# Fitting a helical minibinder to levodione reductase

The starting design is a 77-residue minibinder whose three helices all touch its target, levodione reductase.

Target sequence: MRLKGARILVTGAGSGLGRCVARELAELGAHPILLGRRDATLQETLPQAPRAVLDHADEAAVAAFAAECPELDGMVLAAGELATGSVTGTDAATFDRMVASNLRGPWLICHHLGPRLREGASVVLVGSNIGLRPIPDSAAYCIAKAGLHMLAQVLALEWAPRSIRANAIAPGPMHTPMVEARLSRSSDPAADLSRLARVNPLQRLGRPEEVAALVLHLLSPESAWTTGAVIPIDGGAAGTFWP

Starting binder: MSQDLDELLEFLLQASAALVAGARRTGRPRAAAREYEREADIFREVFRDESDEEDLEAYDEFMEIMLEQMREFVRRS

Predicted structure:
Amino acid sequence: MRLKGARILVTGAGSGLGRCVARELAELGAHPILLGRRDATLQETLPQAPRAVLDHADEAAVAAFAAECPELDGMVLAAGELATGSVTGTDAATFDRMVASNLRGPWLICHHLGPRLREGASVVLVGSNIGLRPIPDSAAYCIAKAGLHMLAQVLALEWAPRSIRANAIAPGPMHTPMVEARLSRSSDPAADLSRLARVNPLQRLGRPEEVAALVLHLLSPESAWTTGAVIPIDGGAAGTFWP
Amino acid sequence: MSQDLDELLEFLLQASAALVAGARRTGRPRAAAREYEREADIFREVFRDESDEEDLEAYDEFMEIMLEQMREFVRRS
């Protein structure tokens, strides 16, 4: 069974895609280690899994965690934060927060935890499809996610001598519990979902499990020839003239 | 800020861009703005029921910006 016994660090594990990946890993017999900002949400994800409460942009906290961290077979870096604004409409503090949360944090994880990776490990960085093709009013976020995509390529180059692979995924919008909760309040859920799903050529939101499946593939030996890739998973939005 | 919030906000941001593109094709910017405003209200109620005060405050700050951008789109159309 693939990934059985693999020790995988998962950031952003308290909700969203990170939670989904952590749970899928556990179902496969892997050993996820959970990082996030809130202990209660990490417990909700997997009560029996090892966990650490920290902000990945806090270097002292990351360094302290790394000092006690066991050897890792991989990492999934799914933590991040969105803020809006154009280039001229975004103040420096907001720009700094976007860089800190979406780029500097993953950088610090890689910097301090890279020595904990076993030879043959795999690292997956969770970017965004708007880090490949921007949309209005998300300038700092788009730029930070584009930088994160480049980080995956840099790590692939630097860690190849250790047979460590590094890849980024660039997801589009997903059918999350919040979307499901919105639909549960609808008198016509199918019509409402159809309107909400106009964000890509396939005209549906991706399921978190579909995105997690790509992450699991990239973590596994089945993708041994894939490194330095930046892979859109967004129903075709970024790779076409959509909309 | 939680990943659930970030995923929802990214969805709403991309939905806004899709609505604007569609409204340019149909010539109905006010209808697109009303649709987006209705969704923002519904998601706020969902989010209030599912999330804490910090995340709700962040949602409100985000949506004030997005709704103003949508109103500006209507004014320019």

The binder's first helix lies mainly along target loops, its second meets the target helix bearing Met178 and Arg182, and its third rests near target Thr84 and Asp137. All structures and outcomes here come from computation, not experiment. Each mutant is made from and compared with the incumbent, the best design so far, and its edits carry forward only if it takes that place.

## The Arg182 helix and the target loops

Problem: Is valine 46 to proline predicted to impair binding?

Solution: Yes, severely. Binder Val46 rests against target Ala181, Arg182 and Arg185, whereas the mutant cannot be placed reliably. Proline lacks a backbone amide hydrogen and probably disrupts the second helix.

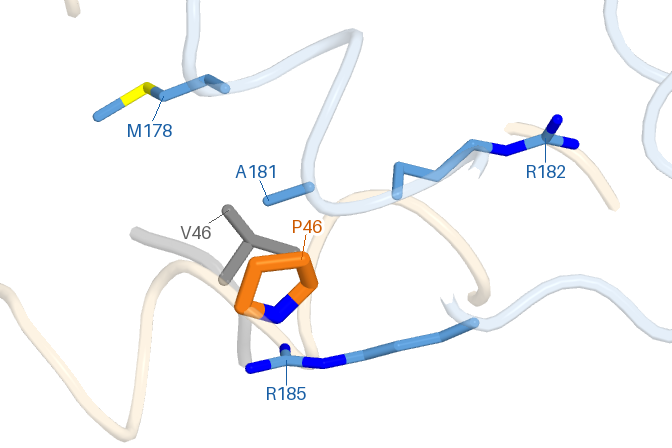
Valine 46 to proline, with the old side chain gray, the new one orange, and target Met178, Ala181, Arg182 and Arg185 blue. These views use one predicted model apiece and draw its polar contacts as dashes; the text counts only contacts that most of the models share.

Problem: Are leucine 9 to aspartate, alanine 21 to leucine and aspartate 49 to asparagine favourable together?

Solution: No, the prediction is strongly unfavourable. The original residues respectively touch target Leu82, touch Pro243 and form a salt bridge with Arg185. The mutant has no dependable pose, and no single edit can be blamed.

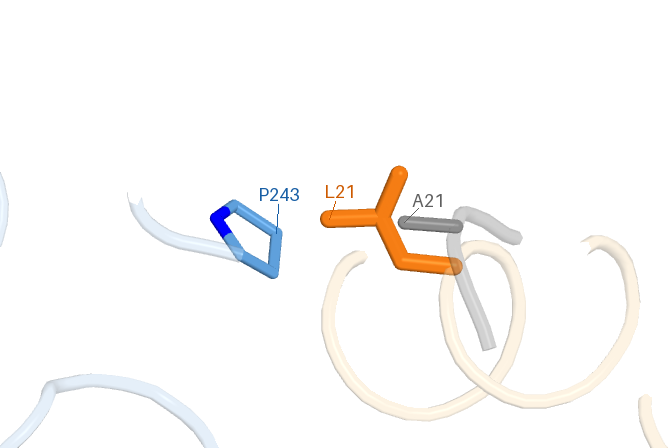
Alanine 21 to leucine near target Pro243, with the mutant laid onto the incumbent's pose.

Problem: Is the glutamate 39 to isoleucine mutant predicted to be the better binder?

Solution: No, it is predicted far worse. Binder Glu39 pairs with target Arg182 and leans on Leu196. Isoleucine cannot form that salt bridge, which may explain why its placement is uncertain.

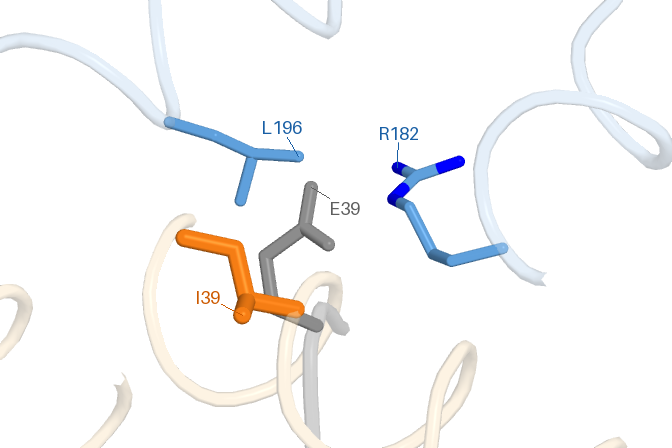
Glutamate 39 to isoleucine, overlaid on the incumbent's pose, beside target Arg182 and Leu196.

Problem: Do glutamate 10 to phenylalanine, aspartate 52 to alanine and phenylalanine 62 to leucine impair binding?

Solution: Yes, predicted binding falls sharply. Binder Glu10 hydrogen-bonds to target Ser128 and Tyr141, Phe62 covers target Leu82 and Thr84, and Asp52 has no steady partner. No trustworthy complex emerges, and the edits' effects cannot be separated.

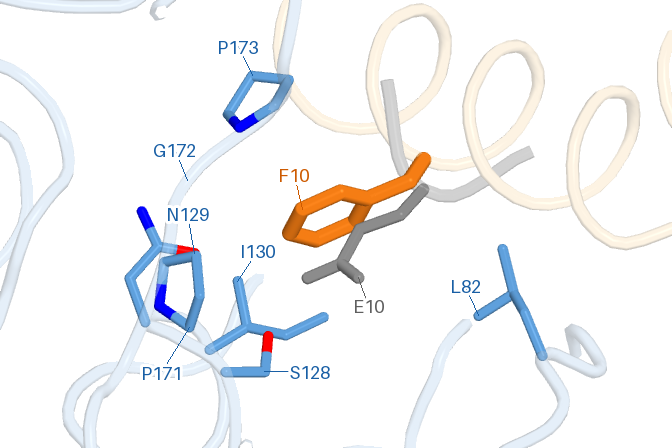
Glutamate 10 to phenylalanine among target Leu82, Ser128, Asn129 and Ile130.

Problem: Is glutamate 10 to isoleucine favourable on its own?

Solution: No, it is predicted to be very unfavourable. Isoleucine cannot hydrogen-bond to target Ser128 or Tyr141, and the binder loses its defined position. This site seems to need a polar partner.

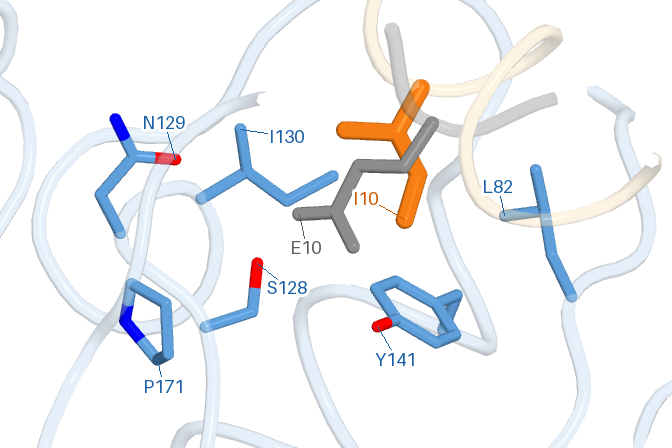
Glutamate 10 to isoleucine beside target Ser128 and Tyr141.

Problem: Is leucine 13 to phenylalanine expected to give a better binder?

Solution: No, a far worse one. Binder Leu13 sits against target Ile135, while the mutant finds no convincing fit. Both side chains are hydrophobic, so the ring's size or shape is the likely trouble.

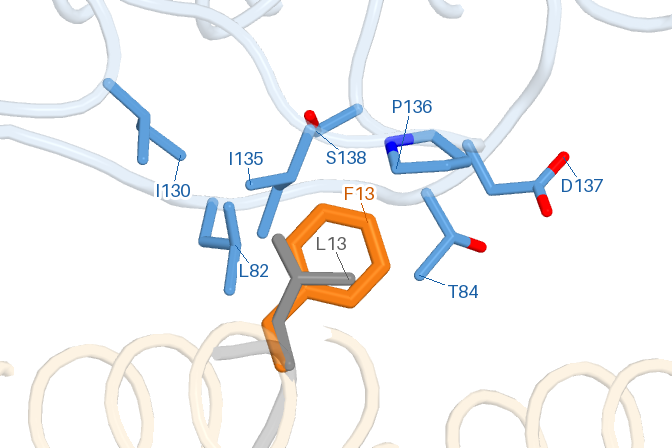
Leucine 13 to phenylalanine near target Leu82, Ile135 and Ser138.

Problem: Does phenylalanine 43 to glutamate impair modelled binding?

Solution: Yes, greatly. Binder Phe43 lies against target Val179 and Arg182, and with glutamate the pose is unresolved. A charge complementary to arginine apparently cannot replace the ring's broad nonpolar surface.

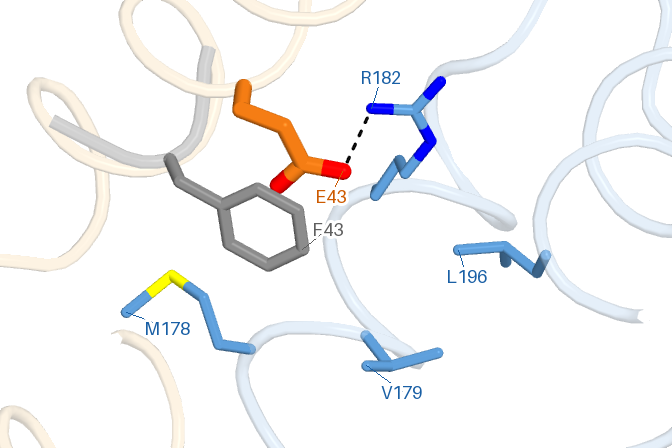
Phenylalanine 43 to glutamate among target Met178, Val179, Arg182 and Leu196.

Problem: Could you say whether glutamate 39 to glutamine is favourable?

Solution: It is unfavourable in the prediction. Glutamine keeps the shape but loses the charge that pairs with target Arg182, and placement is again unreliable. Both replacements here point to the charge, while glutamine's closer resemblance may explain its smaller penalty.

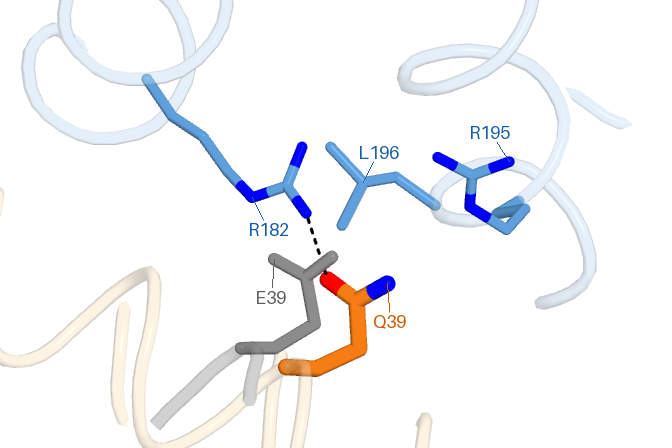
Glutamate 39 to glutamine beside target Arg182, Arg195 and Leu196.

Problem: Is the phenylalanine 47 to valine mutant predicted to bind better?

Solution: Yes, far better, and it becomes the incumbent. Binder Phe47 presses on target Met178, which valine only grazes. Binder Val46 now reaches Met178 and Glu50 engages target Ala181 and Arg185, although Arg25 loses its hydrogen bond to target Pro243. The smaller residue may let the helices settle together.

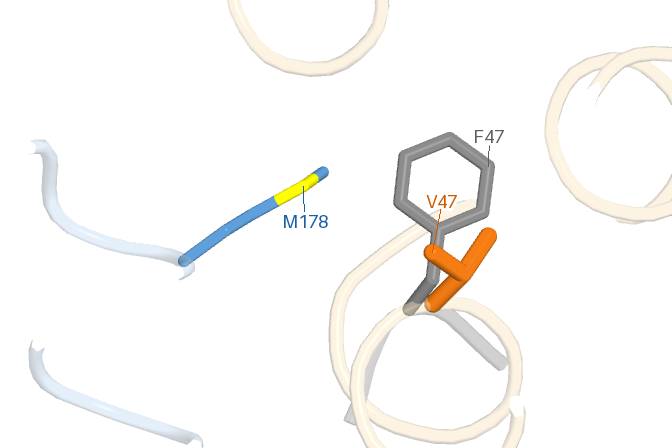
Phenylalanine 47 to valine beside target Met178.

## The first helix and its neighbours

Problem: Do leucine 13 to lysine, alanine 17 to leucine and aspartate 52 to tyrosine impair binding?

Solution: Yes, predicted binding is much poorer. Binder Lys13 and Leu17 keep contact with target Ile135 and reach Pro136, but position 13 lets go of target Leu82 and Ser138. Binder Tyr52 trades a salt bridge with target Arg38 for packing, and binder Glu54 takes over the bridge. Crowding near Ile135 is plausible, but no edit is isolated.

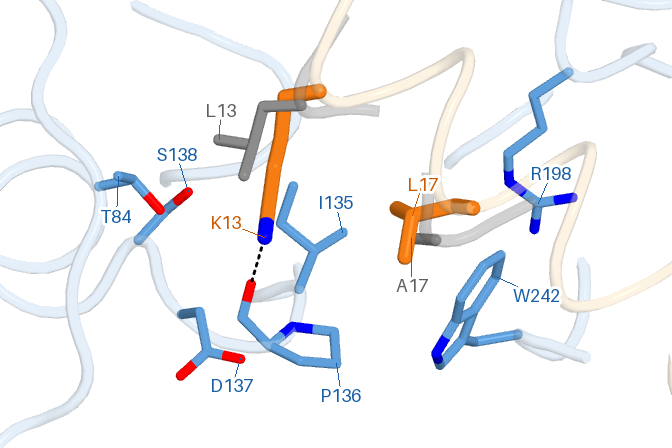
Leucine 13 to lysine and alanine 17 to leucine along target Ile135, Pro136, Asp137 and Ser138.

Problem: Is serine 2 to tyrosine a favourable edit?

Solution: No, it is predicted unfavourable. Serine skims target Ser15, whereas tyrosine skims target Arg38. Binder Gln3 and Asp4 lose hydrogen bonds to target Ser15 and Gly16, suggesting that the helix tip is displaced.

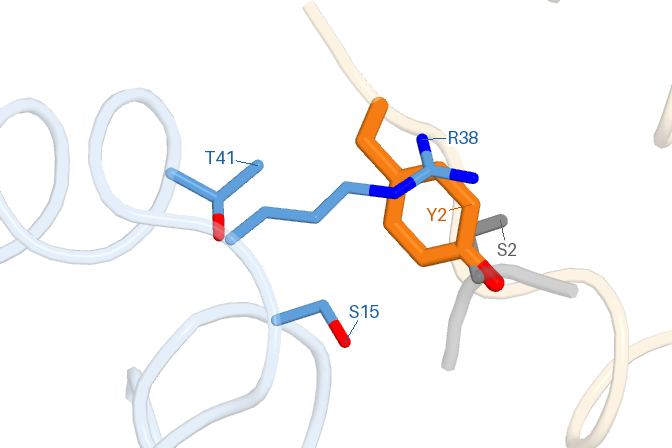
Serine 2 to tyrosine near target Ser15, Arg38 and Thr41, with the old binder laid onto the new pose.

Problem: Is glutamine 3 to tyrosine predicted to give the better binder?

Solution: No, a much worse one. Both residues contact target Gly12 and Ser15, but tyrosine gives up hydrogen bonds to the target backbone at Ala78 and Gly80. Its new packing against Ala79 seems poor compensation.

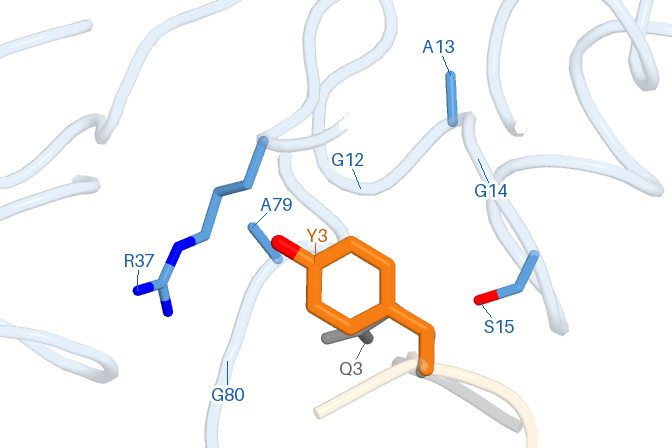
Glutamine 3 to tyrosine among target Gly12, Ser15, Ala79 and Gly80.

Problem: Do alanine 15 to tyrosine, glycine 22 to glutamate and isoleucine 65 to glutamine impair binding?

Solution: No, predicted binding improves, and all three carry forward. The old residues at most brush the target. Now binder Tyr15 covers target Leu196 and Val199, Glu22 forms a salt bridge with target Arg198, and Gln65 hydrogen-bonds to target Thr84. Each suits its partner chemically, but the credit belongs to the set.

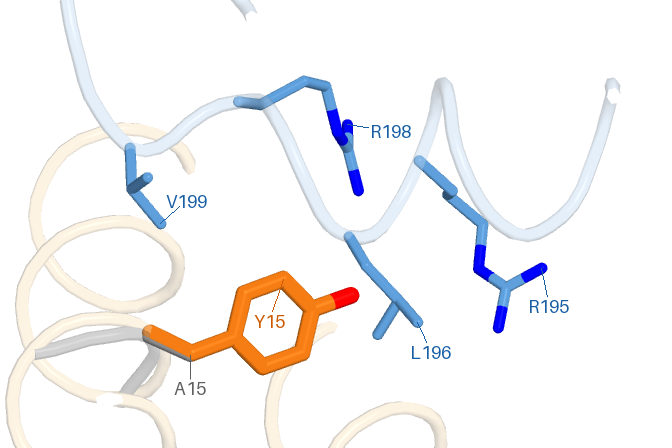
Alanine 15 to tyrosine beside target Arg195, Leu196, Arg198 and Val199.

Problem: Would you call aspartate 6 to valine favourable?

Solution: Yes, it is predicted favourable and joins the incumbent. Valine stays against target Glu81 but gives up a hydrogen bond to the backbone of Leu82, which binder Leu9 and Glu10 now touch. Removing a negative charge beside Glu81 may relieve repulsion.

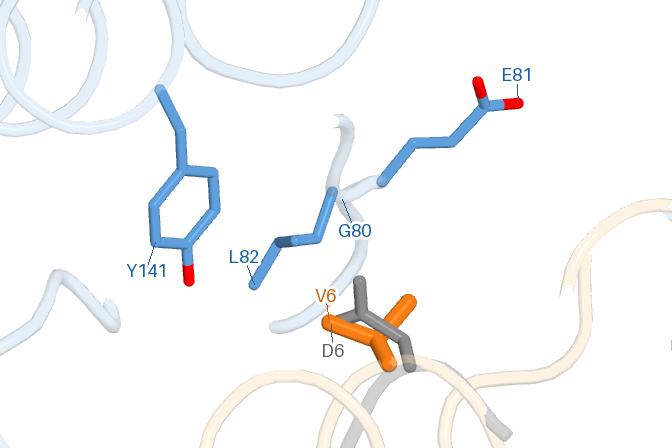
Aspartate 6 to valine near target Gly80, Glu81, Leu82 and Tyr141.

Problem: Is the glutamine 14 to histidine mutant expected to bind better?

Solution: No, it is predicted comparable, so the incumbent stays. Histidine preserves the hydrogen bond to target Asn129 and the contacts with Ile135 and Pro173, while exchanging Ile130 for Val199. It appears to do much the same job.

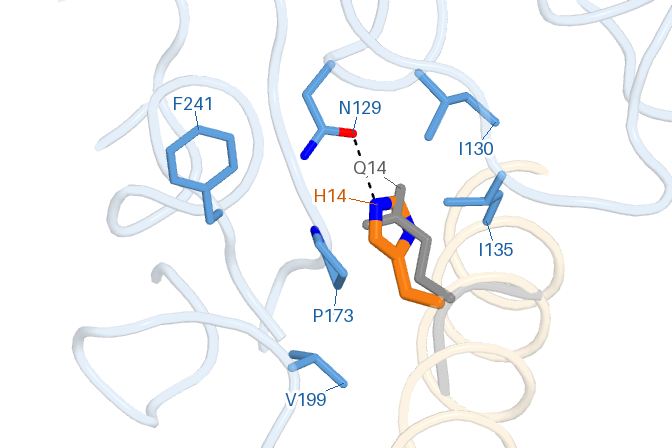
Glutamine 14 to histidine among target Asn129, Ile130, Ile135, Pro173 and Val199.

Problem: Does methionine 1 to glutamine impair binding?

Solution: No, predicted binding is about the same, and the edit is not kept. Both residues lie against target Glu81. Glutamine adds a hydrogen bond to the backbone of target Leu82, and the contacts do not explain why this brings no gain.

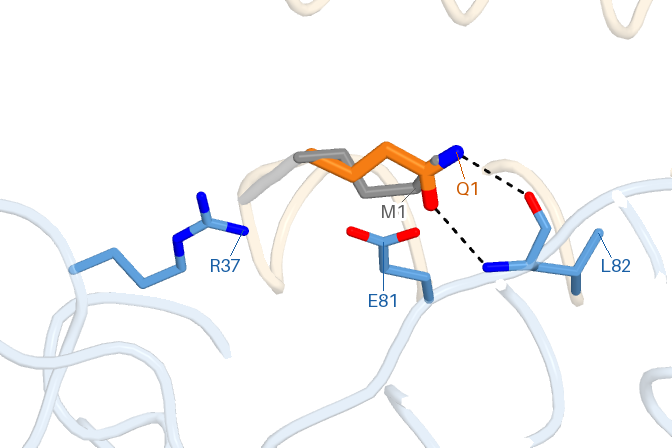
Methionine 1 to glutamine near target Arg37, Glu81 and Leu82.

## The whole interface

The best design carries Val6, Tyr15, Glu22, Val47 and Gln65. Its interface is modelled with confidence, and it is predicted to bind far better than the start.

Final binder: MSQDLVELLEFLLQYSAALVAEARRTGRPRAAAREYEREADIFREVVRDESDEEDLEAYDEFMEQMLEQMREFVRRS

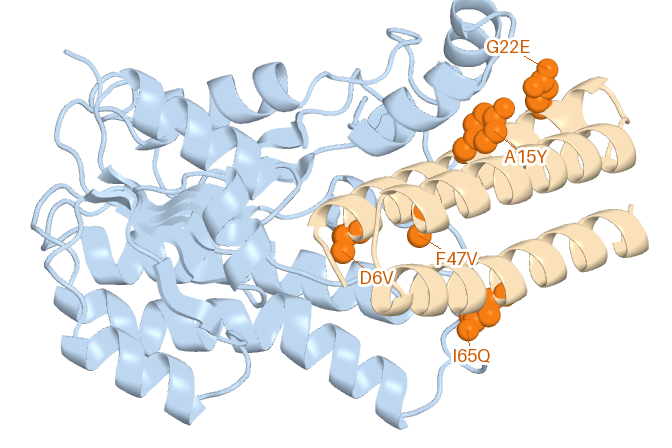
The final complex, with the target pale blue, the binder pale orange and side chains that differ from the start as orange spheres.

On the binder's first helix, the predictions favour hydrogen-bonding side chains facing the target loops: Gln3 for the backbone around Gly80, Glu10 for Ser128 and Tyr141, and glutamine or histidine at position 14 for Asn129. They prefer valine to aspartate at position 6, beside target Glu81, and leucine to phenylalanine at position 13, against target Ile135.

On the second helix, they favour a negative charge at position 39 and an aromatic ring at 43, both facing target Arg182, with compact valines at 46 and 47. Binder Tyr15, Glu22 and Gln65 extend the interface as a group. The predictions argue against proline at binder position 46, against bulky rings at 2, 3, 13 and 47, and against giving up the glutamates at 10 and 39.